Side-chain changes in an antibody Fv designed against a Paracoccus protein

The target is an N4 Gp49/Sf6 Gp66 family protein from Paracoccus, possibly a single domain of it: MTAQTMQNTVTAPAIEANILSQEFINPPSVPHMTLCVLRLRNGFAVIGEAAPADLANFDADYGRQLARADAIRKIWPFEGYLLRETLSQSGAEG

The starting Fv, numbered sequentially along each chain, is: VH: EVQLQQPGPVLVKPGPSVKISCKASGFTFTDYDMHWVKQSHGKSLEWIGLVNPKSGKTYYNQQFKGKATLTVDTSSSTAYMDLNSLTSEDSAVYYCTRALLEDLGLDVWGTGTTVTVSS VL: QIVLTQSPALMAASPGEKVTITCSVSSSVYSWLIHWYQQKSETSPKPWIYGASDLASGVPVRFSGSGSGTSYSLTISSMEAEDAATYYCQQSLSLPLTFGGGTKLEIK

The two are predicted to dock like this:
């Protein structure tokens, strides 16, 4: 992490920059459910999921957007914890 | 600052078409889907559709298929909506709006364009 | 499509009163995909509450949101004159995206 990316807040651009890869899965037993696996640059992973309220309205591209959004919102509390830990160790704990 | 700028009010006759622009500034245009919303006088908000600015792929509310055409020009960071075959039922305020990536809420709304269709 | 029904359609409140606006959804929606907007006369809607309960930037803390499944609410703990506006709920789970019919809140 460079000095330009060290912040005292978690931001959406920083979370996006920390995503190394993404994978989408529609399990055969529930094909309208979309799973999204996001791997972060440190190797940590989260899974998001979404299914349509009405199967007739299923759209694969939108399902992937929903699942990805669900995964990202799960990253926020982990990044918040990590930031607090980092600030504590860098001497901000005076 | 993040903005979506639309033209001011337009007065048009029934029959022809109108093209409404939505100029984005203050953010990376290609990172966010652009949505369009209609608000008739005294009525709720109606979703028209969205366009993905990277691929140009569109999704339309069935009620607006054939009525609205959504396009983008990434070189100018501008989204467009073309309304064809205008009737008095198309008289409304039209908004463009940006969807957030993490919850798909509509966080930035354009200034709105009032379209009045009268003979 | 998912229908959102707001209640009441119109209400008035005196300064200091508690206000509750409800949004009933025709099928269950993940709460993080329910959003609220405030619109004042002649202006664009403003994001107000994201994900059922997260206040948008600049929204006074007297506002709160809650709910899950098919039932959501927006609450103002103590009405102020500047809170007079129309409030809309909206769902992002399914295309087409849909909005509630709005609740017009007036100051007495």

No experiment stands behind what follows: every structure and every binding outcome is a computed prediction.

We begin with the starting design as the reference and make two changes in CDR-L3, light-chain Leu93 to Phe and Leu95 to Tyr. Leu93 rests against target Ala53, in a loop, and Leu95 against target Tyr62, on a helix. Under these changes, the predicted affinity moves sharply downward. The variant has no reliable bound arrangement, so we cannot read its contacts. Aromatic rings may be too bulky here, though the pair does not tell us which position is responsible. The reference stays.

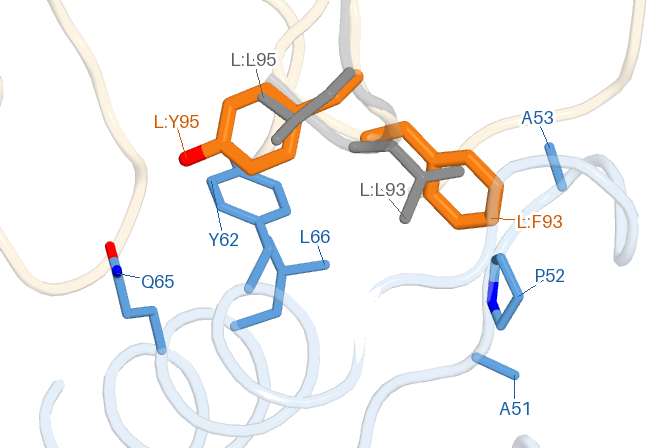
Light-chain Leu93 to Phe and Leu95 to Tyr, laid onto the reference pose near target Ala53 and Tyr62, with old side chains gray, new ones orange and target residues blue. In every panel, a dashed line is a polar contact in that particular model; only those that persist from model to model count as bonds in the text.

The next variant combines heavy-chain Leu101 to Ile with light-chain Tyr30 to Trp. Leu101, in CDR-H3, touches target Glu16. Tyr30, in CDR-L1, lies on target Ala50 and hydrogen bonds to Glu49 and the backbone of Ala51. The computed outcome is a more stable complex, and both changes enter the reference.

Ile101 now reaches target Ala12 and Ile72 as well as Glu16. Trp30 gives up the hydrogen bonds and lies across target Ala50 and Ala51, whose small side chains plausibly leave room for a broad ring. Elsewhere, heavy-chain Tyr59 stops packing against target Asp59, and heavy-chain Leu104 leaves target Leu66. Better nonpolar burial may outweigh these losses, but neither change can be credited alone.

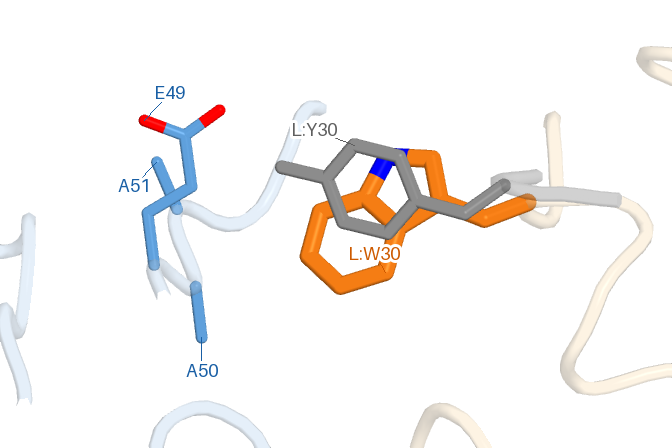
Light-chain Tyr30 to Trp beside target Glu49, Ala50 and Ala51.

Now take heavy-chain Leu104 to Val with light-chain Ser92 to Leu. Leu104 sits against target Tyr62 and Ala69, while Ser92 makes a backbone hydrogen bond to Tyr62. This variant is predicted to bind the target far worse and is dropped.

Leu92 retains the backbone bond, and Val104 contacts target Gln65 and Leu66 instead of its former partners. Heavy-chain Ile101 loses target Ala12, Glu16 and Ile72. Heavy-chain Asp33 gains a hydrogen bond to target Gln65, and heavy-chain Tyr59 engages target Asp59 and Asp61, yet these do not compensate. The pattern suggests that the binder has shifted at the expense of CDR-H3 packing.

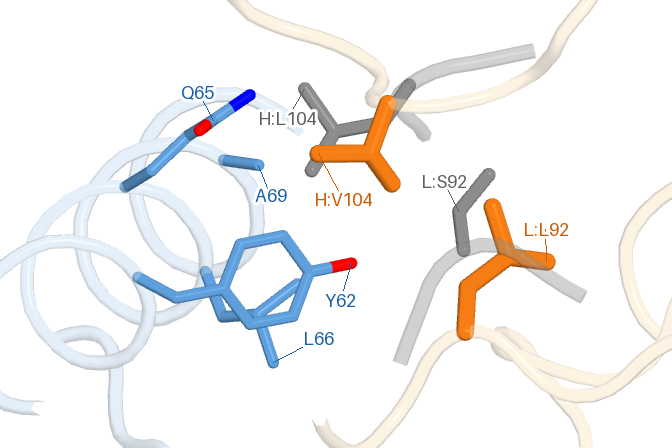
Heavy-chain Leu104 to Val and light-chain Ser92 to Leu among target Tyr62, Gln65, Leu66 and Ala69.

Light-chain Leu95 to Phe, made alone, replaces the leucine that leans on target Tyr62. With this change, the modelled association seems to deteriorate severely, and we keep the leucine. No dependable pose emerges. Phenylalanine is also hydrophobic, so the likely difficulty is its larger, flatter shape.

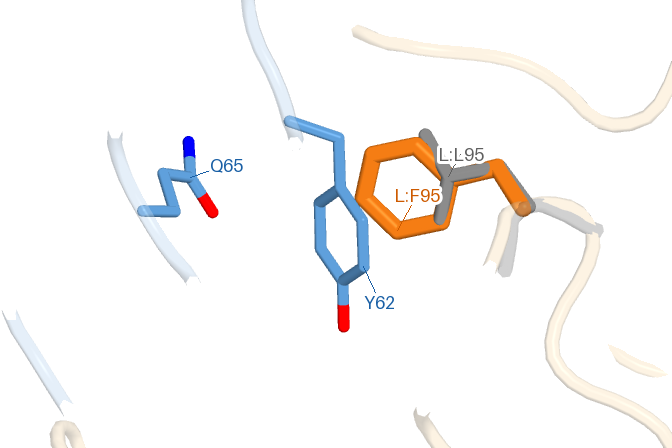
Light-chain Leu95 to Phe, laid onto the reference pose by target Tyr62 and Gln65.

In CDR-H3 we change heavy-chain Glu102 to Met. The glutamate lies against target Ile72, Arg73 and Trp76, further along the helix that carries Tyr62. Under this change, the predicted affinity falls steeply, and Glu102 stays. The binding position becomes uncertain. Although methionine might seem suited to isoleucine and tryptophan neighbours, it removes a negative charge beside an arginine, and that charge may matter even without a defined salt bridge.

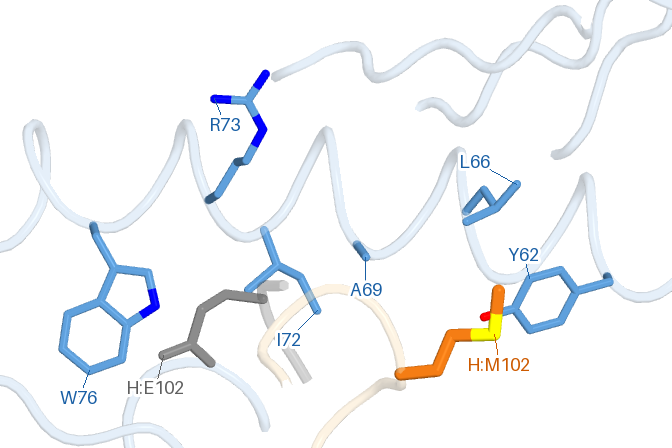
Heavy-chain Glu102 to Met, laid onto the reference pose near target Ile72, Arg73 and Trp76.

Light-chain Leu95 to Lys puts a flexible, charged side chain in place of the leucine on target Tyr62. The change is computed to destabilize the complex greatly and is set aside. Again there is no trustworthy pose. A plausible reason is that lysine cannot reproduce the branched shape of leucine, and its charge is costly to bury.

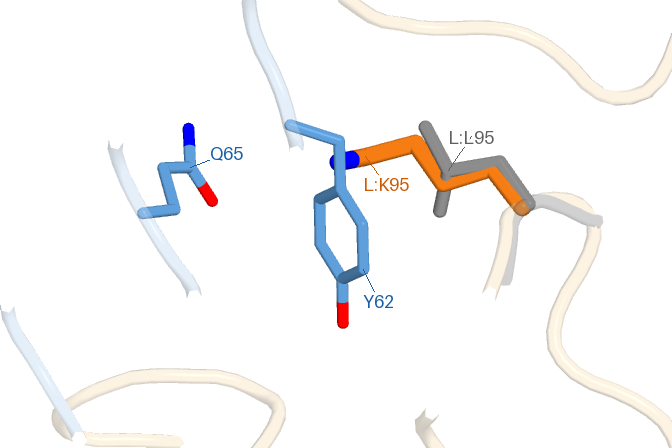
Light-chain Leu95 to Lys, laid onto the reference pose by target Tyr62 and Gln65.

Light-chain Leu95 to Tyr now returns on its own, once more replacing the contact with target Tyr62. The variant is predicted to bind far worse, so it is not retained. It too lacks a settled pose, and a hydroxyl evidently does not rescue an aromatic ring here. This change may have been enough to sink the first variant, which leaves the effect of light-chain Phe93 unknown.

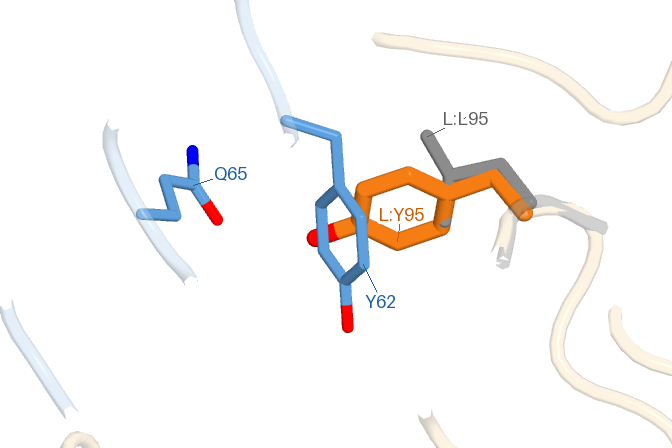
Light-chain Leu95 to Tyr, laid onto the reference pose by target Tyr62 and Gln65.

We turn to CDR-H1 and heavy-chain Asp31 to Ile. The aspartate only grazes target Pro13, in a helix near the N-terminus. With this change, the predicted association seems to improve, and the variant becomes the reference.

Ile31 settles against target Ala12, Pro13 and Glu16. Heavy-chain Tyr32 also reaches Ala12, and heavy-chain Tyr59 picks up target Tyr62 as heavy-chain Leu104 lets it go. Because this is a single change, the credit is clear. Isoleucine probably helps by covering the nonpolar alanine and proline, and perhaps by removing a negative charge near Glu16.

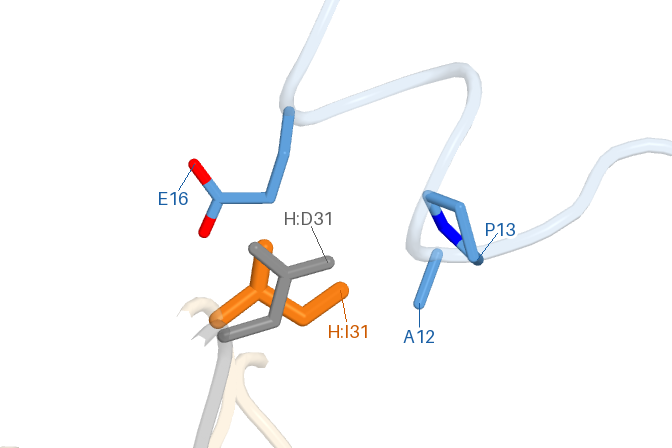
Heavy-chain Asp31 to Ile at target Ala12, Pro13 and Glu16.

Consider heavy-chain Glu102 to Asp together with light-chain Ser94 to Asp. Glu102 contacts target Ile72, Arg73 and Trp76, whereas Ser94 only brushes target Asn57 and Tyr62. Under these changes, the predicted affinity hardly moves, and the reference stands.

Asp102 keeps the same neighbours and adds a hydrogen bond to Trp76. Asp94 nestles against target Pro52, Ala53 and Asn57, hydrogen bonding to Asn57 and the backbone of Ala53 and Asp54. Light-chain Leu93 and Leu95 also gain contacts, with target Ala53 and Asp59 respectively. Why no benefit? Polar groups give up bonds to water when they bond to a partner, so the exchange may be roughly even.

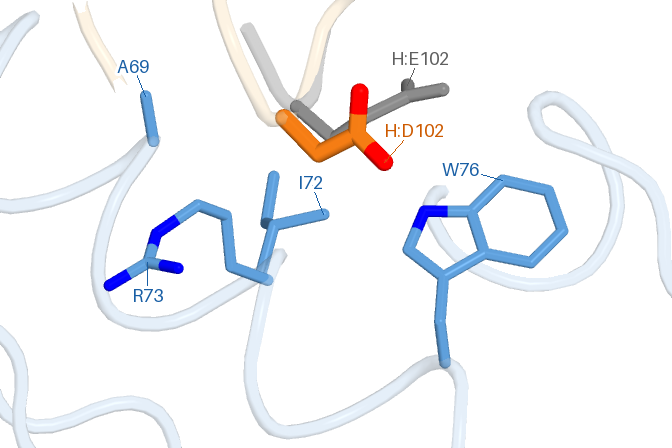
Heavy-chain Glu102 to Asp near target Ile72, Arg73 and Trp76.

The next variant pairs light-chain Ser92 to Arg with light-chain Leu95 to Gln. Both original residues engage target Tyr62, the serine through a backbone hydrogen bond and the leucine through packing. The computed outcome is a much less stable complex, and neither change is kept. No convincing pose is found. Losing Leu95 could suffice, given its earlier replacements, although a large arginine at position 92 may add crowding.

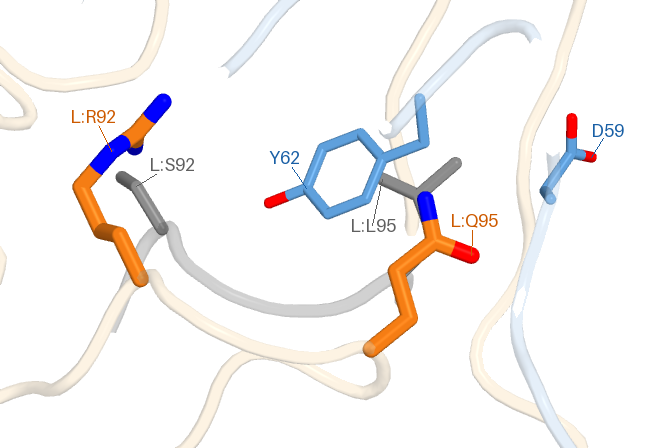
Light-chain Ser92 to Arg and Leu95 to Gln near target Asp59 and Tyr62.

Heavy-chain Ile31 to Ser shrinks the side chain that covers target Ala12, Pro13 and Glu16. The variant is predicted to bind worse, so Ile31 remains. Serine merely skims Pro13 and Glu16, and heavy-chain Lys57 loses its packing against target Asp61. Since uncharged serine also falls short of isoleucine, the earlier gain probably owes much to nonpolar bulk, beyond any removal of charge.

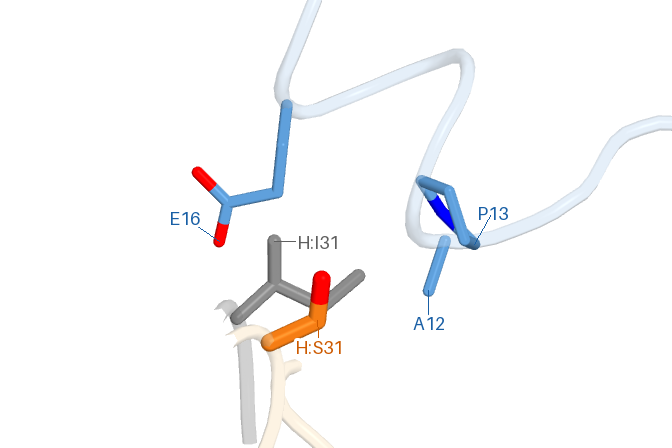
Heavy-chain Ile31 to Ser at target Ala12, Pro13 and Glu16.

Heavy-chain Ile101 to Val removes one carbon from the residue touching target Ala12, Glu16 and Ile72. With this change, the modelled association seems to hold, and the reference is unchanged. Valine maintains only the contact with Ile72. We can infer that the reach toward Ala12 and Glu16 is dispensable here, perhaps because heavy-chain Ile31 also covers them.

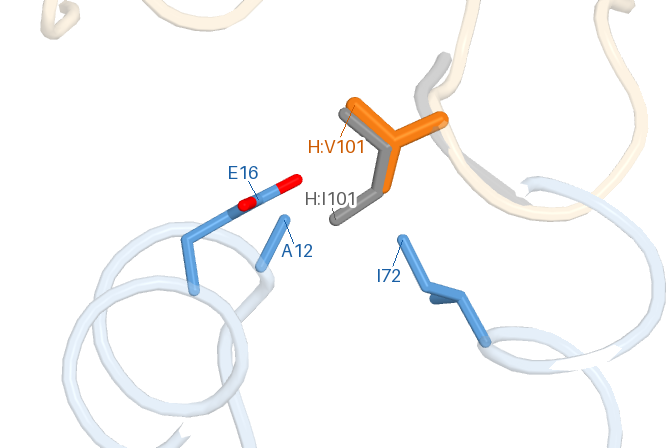
Heavy-chain Ile101 to Val among target Ala12, Glu16 and Ile72.

Back in CDR-L3, we combine light-chain Leu93 to Ile with Leu97 to Asp. In this reference, Leu93 lightly touches target Tyr62 and Leu66, and Leu97 lightly touches Tyr62. Under these changes, the predicted affinity moves downward, and we discard them.

Both new residues remain marginal to the interface, but heavy-chain Lys57 and Tyr59 lose their packing on target Asp61 and Tyr62 respectively. The direct contacts explain little. One possibility is that a charge at position 97 unsettles the loop or its packing with the heavy chain.

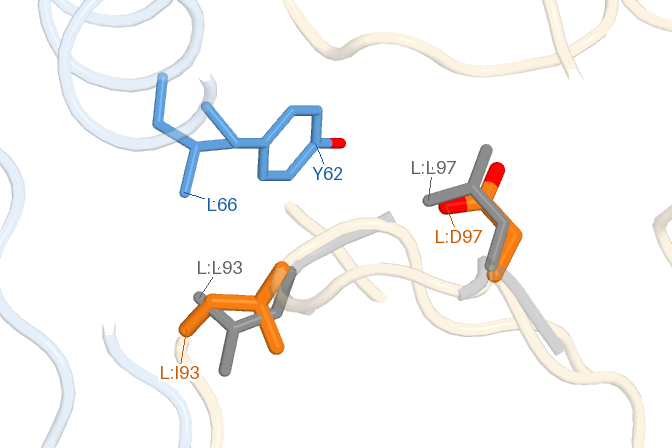
Light-chain Leu93 to Ile and Leu97 to Asp near target Tyr62 and Leu66.

Light-chain Leu93 to Ile appears again, now with heavy-chain Glu102 to Asp. The leucine is at the fringe of target Tyr62 and Leu66, and the glutamate lies on target Ile72, Arg73 and Trp76. Together the changes leave the computed stability about the same, and neither is adopted.

Asp102 again preserves its neighbours and hydrogen bonds to Trp76, while Ile93 stays peripheral and heavy-chain Tyr59 loses target Tyr62. Tolerance of aspartate, unlike methionine, supports a role for negative charge at position 102. The result also points toward Asp97 as the likelier liability in the previous variant.

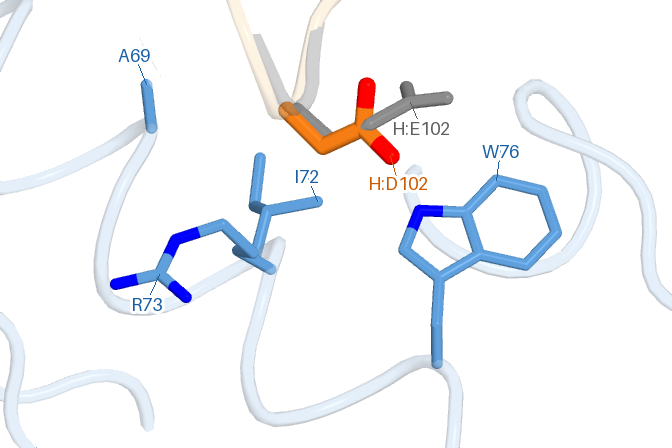
Heavy-chain Glu102 to Asp beside target Ala69, Ile72, Arg73 and Trp76.

Next, heavy-chain Lys57 to Asn accompanies light-chain Leu93 to Ile. Lys57, in CDR-H2, packs against target Asp61 and forms a salt bridge with it, while Leu93 grazes target Tyr62 and Leu66. The prediction for this variant is no real gain or loss, so the reference stays.

Asn57 has no persistent target contact, and Ile93 still only grazes. Heavy-chain Leu104 replaces heavy-chain Tyr59 against target Tyr62, and heavy-chain Tyr32 leaves target Ala12. The salt bridge apparently contributes little, as is common for ion pairs exposed to water.

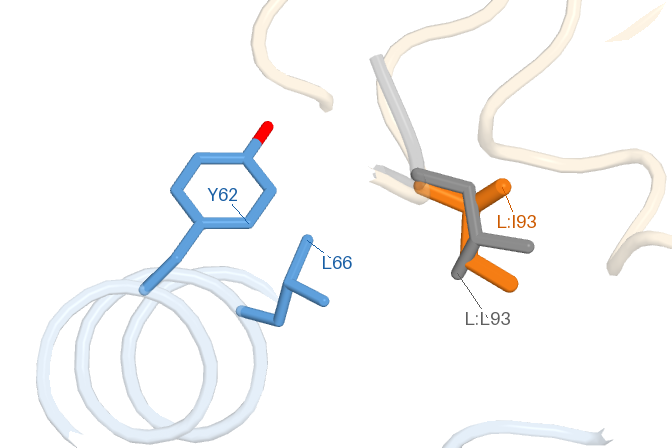
Light-chain Leu93 to Ile near target Tyr62 and Leu66.

We then change heavy-chain Tyr32 to Lys and light-chain Leu93 to Met. Tyr32 rests on target Ala12, and Leu93 has its slight contact with target Tyr62 and Leu66. With these changes, the predicted association seems to deteriorate badly, and both are rejected.

Met93 is as peripheral as leucine. Lys32 finds no steady partner, and neighbouring Ile31 loses target Ala12, Pro13 and Glu16. New packing by heavy-chain Leu50 and Leu104 on target Tyr62, and by heavy-chain Tyr59 on target Asp59, does not make up for it. The tyrosine may help hold CDR-H1 in place, though the pair does not isolate its role.

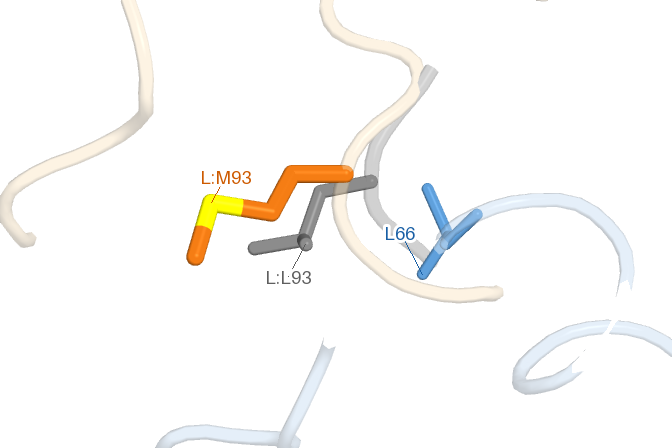
Light-chain Leu93 to Met beside target Leu66.

Now consider heavy-chain Tyr59 to Arg with light-chain Leu93 to His. Tyr59 lies against target Asp61 and Tyr62, and Leu93 remains at the edge of target Tyr62 and Leu66. Under these changes, the predicted affinity moves upward, and both join the reference.

Arg59 forms a salt bridge with target Asp59. His93 meets the target loop, packing on Ala53 and hydrogen bonding to the backbone of Ala51. Heavy-chain Leu104 regains target Tyr62 and light-chain Trp30 extends to target Glu49, while heavy-chain Lys57 keeps its salt bridge to target Asp61 but no longer packs against it. Arginine suits this acidic patch, and histidine offers a bonding group that leucine lacks, so either or both may account for the gain.

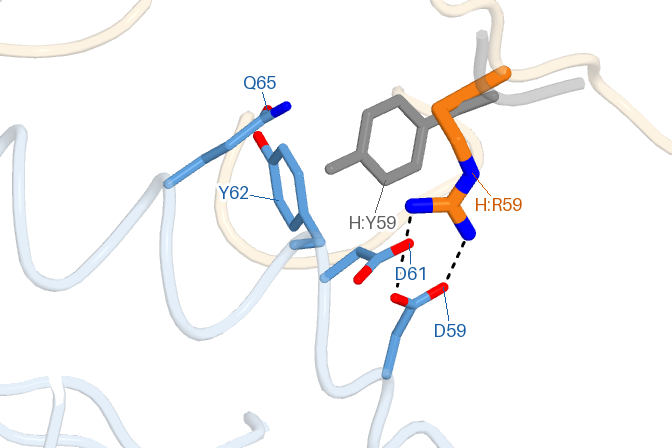
Heavy-chain Tyr59 to Arg near target Asp59, Asp61, Tyr62 and Gln65.

This reference is the best design overall. It carries heavy-chain Ile31, Arg59 and Ile101 with light-chain Trp30 and His93, has a confidently modelled interface, and is predicted to bind far better than the start.

Its sequence is: VH: EVQLQQPGPVLVKPGPSVKISCKASGFTFTIYDMHWVKQSHGKSLEWIGLVNPKSGKTRYNQQFKGKATLTVDTSSSTAYMDLNSLTSEDSAVYYCTRALIEDLGLDVWGTGTTVTVSS VL: QIVLTQSPALMAASPGEKVTITCSVSSSVWSWLIHWYQQKSETSPKPWIYGASDLASGVPVRFSGSGSGTSYSLTISSMEAEDAATYYCQQSHSLPLTFGGGTKLEIK

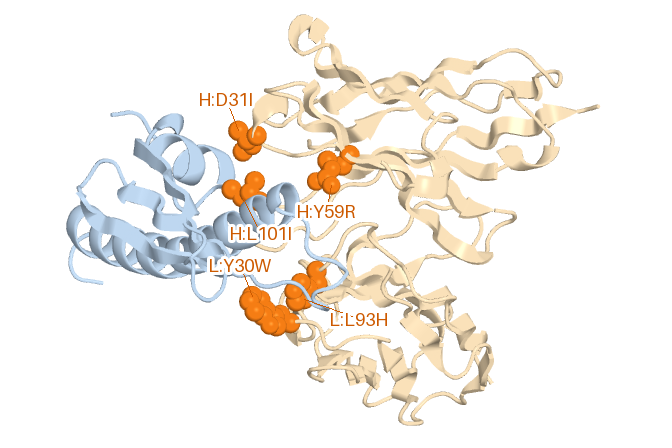
The whole final complex, with the target pale blue, the binder pale orange and side chains that differ from the start as orange spheres.

What does this target want? The predictions favor nonpolar packing along the helix from target Tyr62 to Trp76. Light-chain Leu95 on Tyr62 is the most consistently sensitive position, supported by heavy-chain Leu104 and the backbone of light-chain Ser92. Light-chain Trp32 on target Ala69, Asp70 and Arg73, and light-chain Leu33 on target Leu66, complete this surface but are untested. Near target Ile72, the predictions accept Ile or Val at heavy-chain 101 and favor an acidic residue at heavy-chain 102, beside Arg73 and Trp76.

Around that helix, they favor a nonpolar side chain such as Ile at heavy-chain 31 over target Ala12 and Pro13, with Tyr32 retained beside it. With less certainty, because the changes come in pairs, they favor light-chain Trp30 and His93 along target Glu49 to Ala53, and heavy-chain Arg59 facing target Asp59.

The predictions argue against aromatic or polar replacements for light-chain Leu95, methionine at heavy-chain 102, and small polar residues at heavy-chain 31. More tentatively, they argue against enlarging light-chain Ser92, shortening heavy-chain Leu104, and placing a charge at light-chain 97 or heavy-chain 32. Extra hydrogen bonds alone do not ensure better predicted binding, especially when nonpolar packing is lost in exchange.